The target is 7,8-dihydroneopterin aldolase from a Bacteroidales bacterium.

Target sequence: MEIISIEGMQFCSPIGCFAEEKIVHPHFIVDVYISLDASIPMQNDKLESTINYQEVYLLIKHTMEHQHNLIEHASNEIINIILKKYDKALSVKCKIRKTNPPLGGQIAAVAFEATKNR

Starting minibinder: QIIREEDLKELKEILKDRDKKKLESILEDALFALGYFEENGIQNHNVIGIKGNRLILKSGESVDKEEQKEKYKKAIKIVEDFLKQ

The predicted pose of the binder on its target:
């Protein structure tokens, strides 16, 4: 079992419950890890035999561009769309970090991480 | 993120009720968003294309990229003014 990953995807997204977050979008970092059997593309070197990470990025970008109240909801939608689109995807892990959270301390981010198996 | 003049007015009203921690967070987000916009353009699902200096929206409307940069800068100034109080 192999993993395709896209790490450190940055977005300014309308995610949050505060009204100002729809005007000045908070900053998020997304990491995604997709488990698959990659034995075929490891041998035949053909793009159609694997999961195209450029297509995955566009799905994630589309999700992150829409309004959500919670990063939990955004992460769940990302996981579900990847599992729906790619039969080869056996498991998807998604981590969303919200940077510079308003918690009153020197805190780089708060995060939610979820994994779903097919 | 397309910022309009009415959004800037709304921002001023909202920020009256925010504490310093939230204002500092918004400032960091606004500074990042300006830099991200300058490097990558606007990330908004309603933007379908770019023609010269204009962003083309799904509605058929277009907006000037330089005017949007100025809106981001205005938002930053608004937050900074609240932080100085």
């Amino acid at each position: 079992m192999e993993i395709i990953s896209i790490e450190g995807m940055q977005f300014c997204s309308p995610i949050g419950c505060f009204a100002e977050e729809k005007i000045v979008h908070p900053h998020f970092i997304v990491d995604v890890y997709i488990s698959l059997d990659a034995s075929i593309p490891m041998q035949n070197d053909k793009l159609e035999s694997t999961i195209n990470y450029q297509e995955v990025y566009l799905l994630i970008k589309h999700t992150m561009e829409h309004q959500h109240n919670l990063i939990e909801h955004a992460s769940n939608e990302i996981i579900n769309i990847i599992l729906k689109k790619y039969d080869k995807a056996l498991s998807v892990k998604c981590k969303i970090r919200k940077t510079n959270p308003p918690l009153g301390g020197q805190i780089a981010a708060v995060a939610f991480e979820a994994t779903k198996n097919r | 993120q397309i910022i309009r003049e009415e959004d800037l007015k709304e921002l001023k009203e909202i920020l009256k009720d925010r504490d310093k921690k939230k204002l500092e967070s918004i400032l960091e987000d606004a500074l990042f968003a300006l830099g991200y916009f300058e490097e990558n353009g606007i990330q908004n699902h309603n933007v379908i294309g770019i023609k010269g200096n204009r962003l083309i929206l799904k509605s058929g409307e277009s907006v000037d990229k330089e005017e949007q940069k100025e809106k981001y800068k205005k938002a930053i100034k608004i937050v900074e003014d609240f932080l100085k109080q």

All structures here, and all gains and losses in binding, are computed rather than measured.

The first design makes the swaps I14R+K22I+F32Y. In the starting binder, I14 on helix 1 rests against the target's A19 and E20. On helix 2, K22 forms salt bridges with target E20 and E21 and lies against F18 and P102, while F32 covers target C12 and H27. The result is a far poorer predicted binder. R14 keeps the same neighbors and Y32 trades C12 for a hydrogen bond to target Q10, but I22 only grazes P102. Removing a positive charge beside two glutamates may be part of the cost.

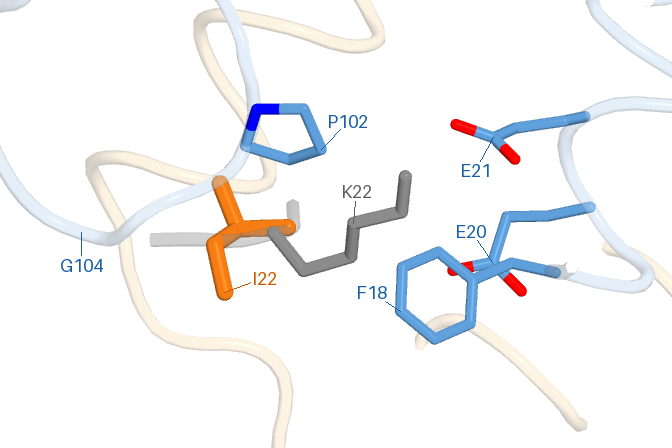
K22I beside target F18, E20, E21 and P102, with the old side chain gray, the new one orange and the target blue. These views use one predicted model apiece and draw its polar contacts as dashes; some don't hold up in repeat predictions, and the text doesn't count them.

A30M+F32L, again on the starting binder, changes two helix 2 residues: A30, which brushes target V24, and F32, on C12 and H27. This is a poorer predicted binder. M30 presses on V24, L32 keeps only H27, and the binder's R18 and K22 lose some contact with the target's glutamates. The long methionine may nudge the helix out of place.

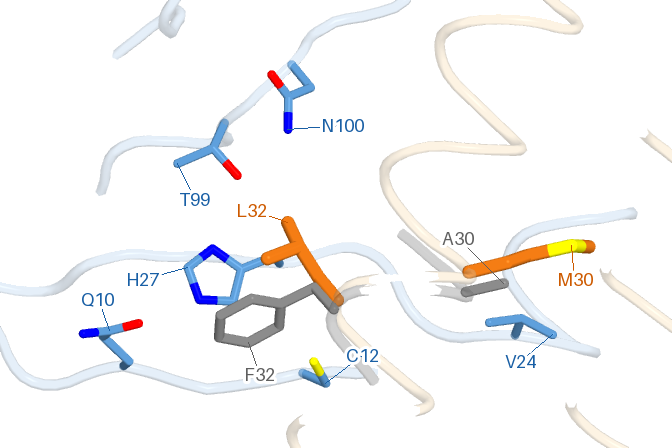
F32L and A30M, with target C12, V24 and H27.

R18K+F32N+A33V alters the loop arginine that pairs with target E20, the ring on C12 and H27, and a helix 2 alanine just reaching C12. It is a far poorer predicted binder, with no reliable placement on the target. Asparagine offers little nonpolar surface and branched valine suits a helix less than alanine, but neither can be singled out.

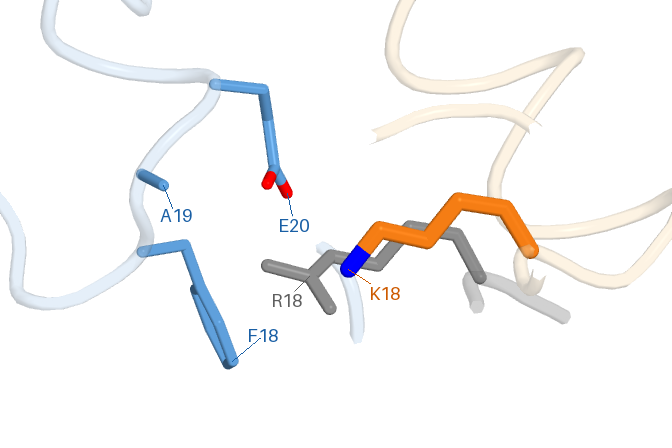
R18K near target F18, A19 and E20.

In I14L+I26N+D29Y, the outgoing I14 touches target A19 and E20, and I26, on helix 2, touches E20 and V24. Nearby D29 lies on target P26 and hydrogen-bonds to the H27 backbone. A far poorer predicted binder results, and its pose is uncertain. Plausibly, N26 weakens a nonpolar patch and Y29 is too large for a site so near the target's backbone.

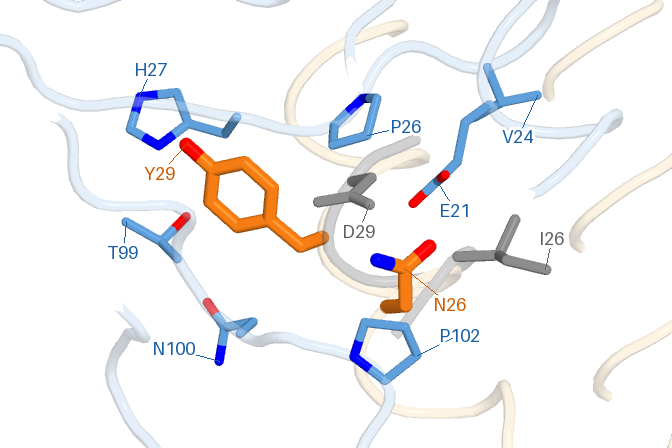
D29Y and I26N, with target V24, P26 and H27.

F32L+K69R replaces the ring on target C12 and H27, along with a helix 3 lysine that has no lasting target contact. The design is a better predicted binder and becomes the incumbent, carrying both swaps forward. L32 sits on H27, R69 stays off the interface, and the binder's D29 gains a hydrogen bond to target N100. The smaller leucine may let helix 2 settle closer. Since F32L also accompanied A30M, suspicion for that earlier loss falls on the methionine, although K69R could matter too.

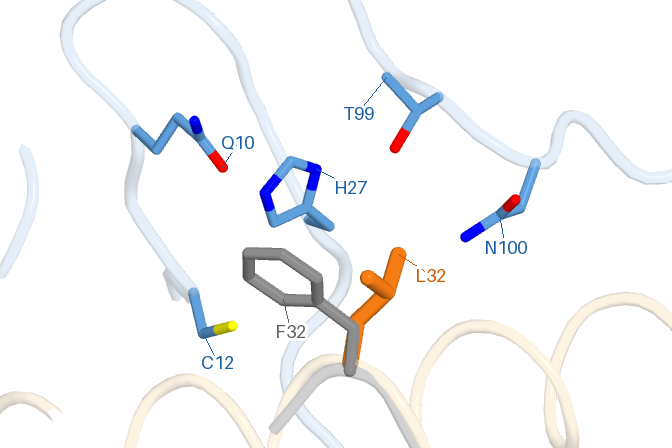
F32L near target C12, H27 and N100.

L11I+K22N changes L11, on helix 1 against target V24, and the lysine that bridges E20 and E21. Compared with the incumbent, it is a poorer predicted binder. I11 shifts to target I23, N22 hardly reaches E20 or P102, and the binder's I26 and D29 lose contacts with target V24, P26 and H27. Short, neutral asparagine probably cannot replace lysine's reach and charge.

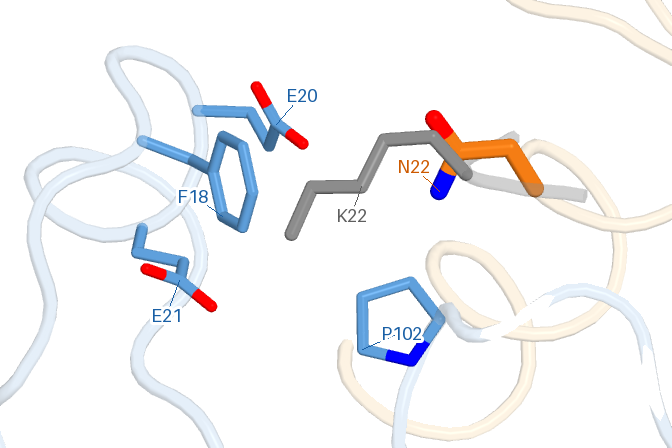
K22N, with target F18, E20, E21 and P102.

L11E+K22R revisits those positions, the leucine on target V24 and the lysine by E20 and E21. This one is a far poorer predicted binder. R22 preserves both salt bridges, while E11 moves to target I23, and the binder loses I26's contact with V24 and D29's bond to the H27 backbone. A charge placed among nonpolar side chains is the likelier culprit.

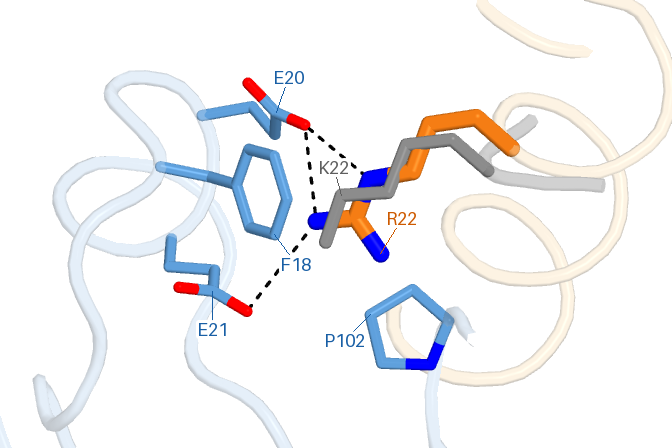
K22R, with target F18, E20, E21 and P102.

R18Y+L32F+Q43L replaces the arginine paired with target E20, the leucine on H27, and a loop glutamine hydrogen-bonded to target K61. The combination is a poorer predicted binder. Y18 hydrogen-bonds to E20 without the charge pairing, L43 scarcely meets K61, and F32 spreads over target Q10, C12 and H27. The binder's D29 loses its bond to N100, consistent with the ring holding helix 2 away.

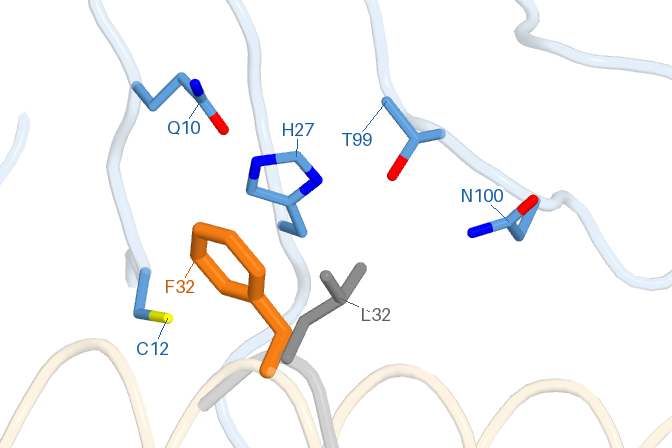
L32F near target Q10, C12, H27 and N100.

E28I+Y36A acts on helix 2, where E28 leans on target N100 and Y36 covers F11 and C12. It gives a poorer predicted binder. I28 still meets N100, but A36 leaves F11 and only skims C12, and D29's bond to N100 disappears. Uncovering that nonpolar patch probably contributes.

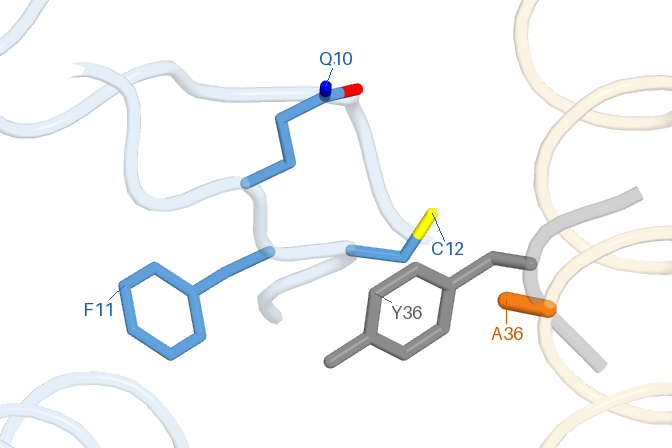
Y36A, with target Q10, F11 and C12.

S25G+A30L also falls in helix 2. S25 hydrogen-bonds to the target's N100 backbone and touches P102, and A30 brushes V24. The design is a far poorer predicted binder. G25 gives up the hydrogen bond and P102, L30 presses on V24, and the binder's K21 and D29 lose their holds on target G104 and the H27 backbone. Glycine may loosen the helix while leucine crowds it.

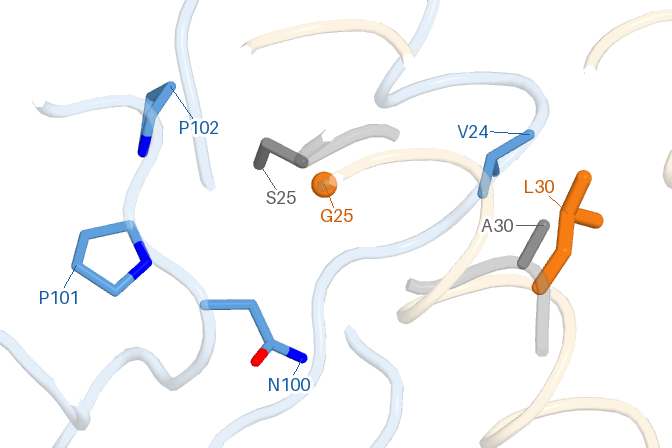
S25G and A30L, with target V24, N100 and P102.

Next is D29N+I42P+Q43F. D29 contacts target P26, H27 and N100; in the binder's loop, I42 has no regular partner and Q43 hydrogen-bonds to target K61. This is a better predicted binder, and all three swaps pass into the new incumbent. F43 nestles among target F11, C12, S13, K61, M64 and E65, and N29 bonds to the N100 backbone. Burying the ring is the likeliest gain, perhaps helped by proline stiffening the loop. The binder's K22 lets go of F18 and E20, so those contacts appear dispensable here.

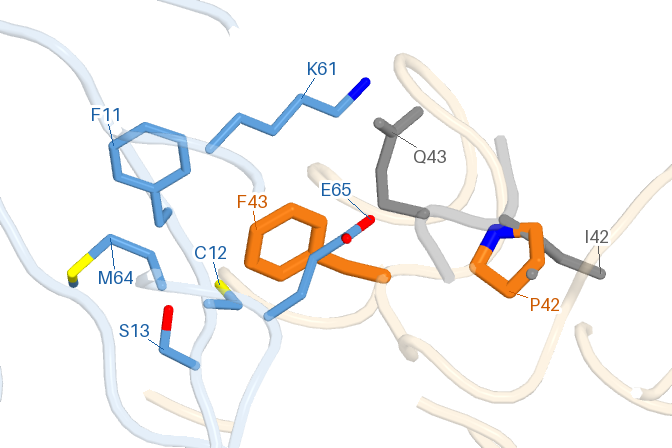
Q43F and I42P, with target F11, C12, S13, K61, M64 and E65.

H45A+A75I changes a loop histidine lying on target E65 and H66 and a helix 3 alanine at the edge of V24. It proves a poorer predicted binder. A45 keeps both neighbors, I75 only grazes target I23 and V24, and the binder's L11 and I26 gain contact with V24. These contacts do not explain the decline.

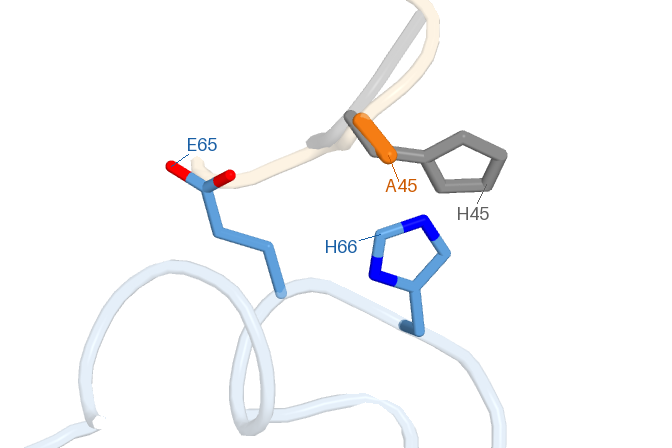
H45A beside target E65 and H66.

K21Y+N29L+A30I replaces three helix 2 residues, which respectively touch target G104, bond to the N100 backbone and brush V24. The outcome is a far poorer predicted binder that finds no dependable pose. Leucine's side chain cannot make N29's hydrogen bond, and position 30 is again enlarged; either might be responsible.

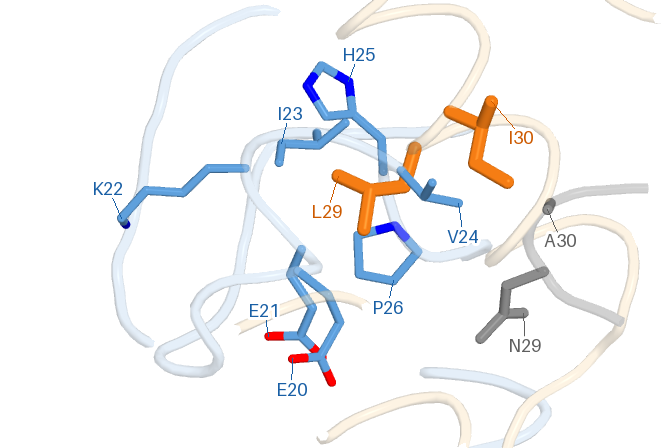
N29L and A30I overlaid on the incumbent's pose, near target V24, H25 and P26.

With I26F+N29E+A33V, the residues replaced are I26 on target E20, N29 at the N100 backbone, and A33 just touching C12 and H25. It is a far poorer predicted binder, and where it sits is unclear. All three side chains grow, which may overfill this face of helix 2.

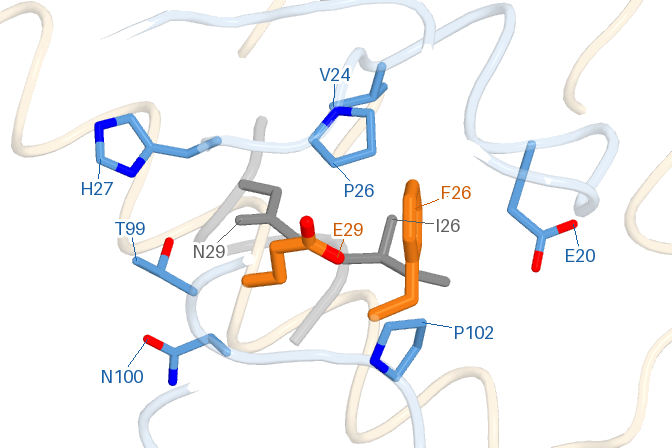
N29E and I26F, with target E20, V24, P26 and N100.

D7L+F43L changes a helix 1 aspartate against target I23 and the ring lodged between F11 and M64. A far poorer predicted binder emerges, although L7 still meets I23 and L43 loses only C12. Leucine may fill the site less fully than a flat ring, but D7L could share the blame.

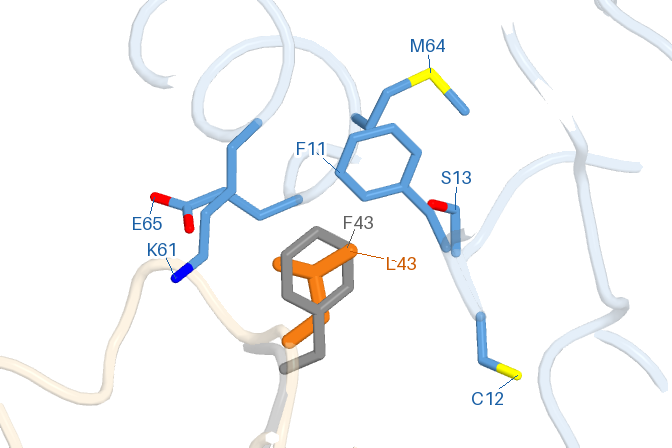
F43L among target F11, C12, S13, K61, M64 and E65.

L11E+N29D+A33T replaces L11, now on target I23, N29 at the N100 backbone, and A33 near C12 and H25. This too is a far poorer predicted binder, without a trustworthy pose. Earlier incumbents tolerated D29, which points toward the charge at 11 or the branched side chain at 33.

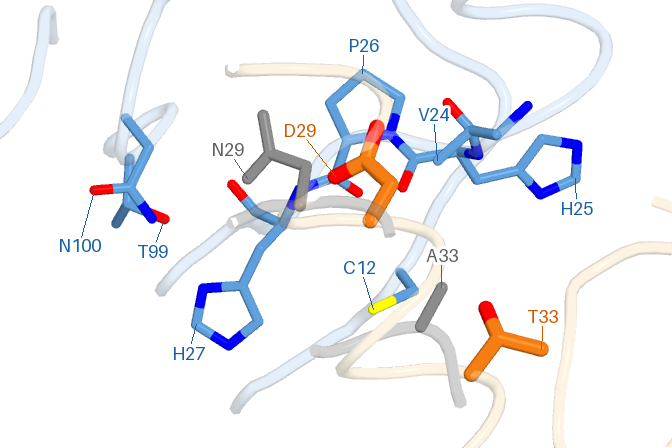
N29D and A33T overlaid on the incumbent's pose, near target C12, H25, H27 and N100.

L32F+F43Q returns the leucine on target H27 and the ring between F11 and M64 to their starting identities. The design is a poorer predicted binder. F32 regains target C12, but Q43 reaches only F11 and E65. This suggests that N29, P42 and R69 cannot sustain the gains by themselves.

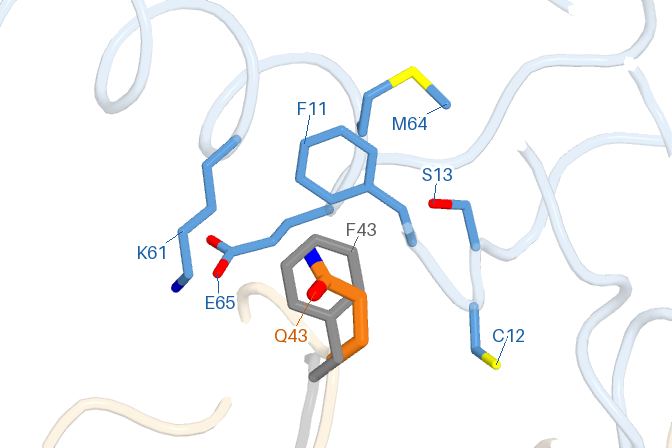
F43Q, with target F11, C12, S13, K61, M64 and E65.

E10W+I14E+A30Q changes helix 1's E10, on target I23, and I14, on A19 and E20, plus the alanine by V24. It is a far poorer predicted binder. W10 adds contact with A19 and Q30 presses on V24, while E14 puts a negative charge next to target E20. Repulsion there and crowding at 30 are both plausible causes.

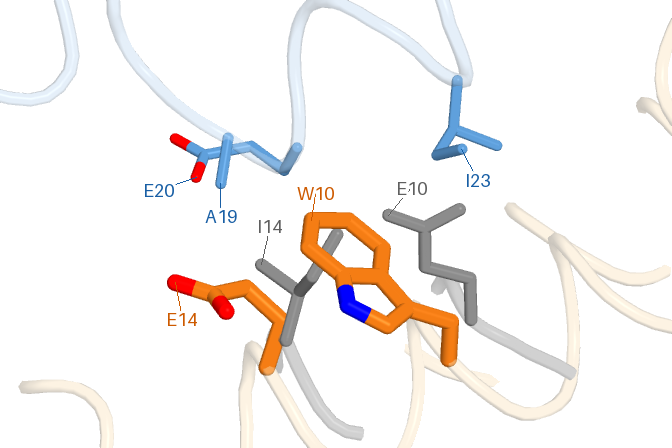
I14E and E10W, with target A19, E20 and I23.

The best design overall carries D29N+F32L+I42P+Q43F+K69R. It is a far better predicted binder than the start, with a confidently modelled interface.

Final minibinder: QIIREEDLKELKEILKDRDKKKLESILENALLALGYFEENGPFNHNVIGIKGNRLILKSGESVDKEEQREKYKKAIKIVEDFLKQ

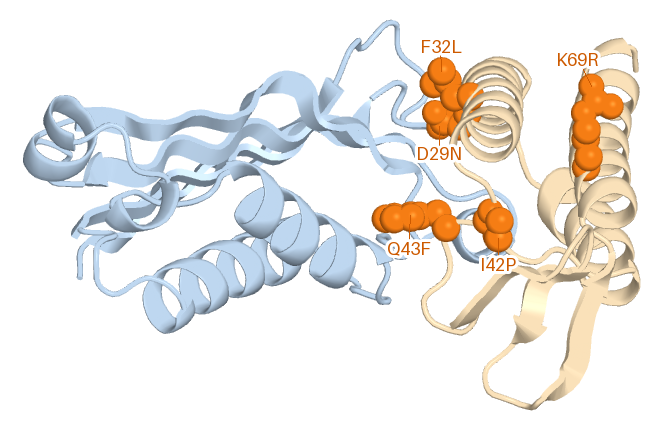
The final complex, with the target pale blue, the binder pale orange and the changed side chains as orange spheres.

For this target, the predictions favor phenylalanine at binder position 43, in the site formed by target F11, C12, S13, K61, M64 and E65, flanked by Y36 on F11 and C12 and H45 on E65 and H66. Along helix 2 they favor leucine at 32 against target H27, a compact hydrogen-bonding residue at 29 by N100, and serine at 25 and lysine at 22 near P102. Nonpolar L11, I14 and I26 suit the target stretch from A19 to V24, with R18 supplying a positive partner for E20.

The changes to avoid are acidic residues at 11 or 14, anything larger than alanine at 30 or 33, longer side chains at 29, and loss of the rings at 36 or 43. Every swap was tested alongside others, so these preferences are inferences from combinations.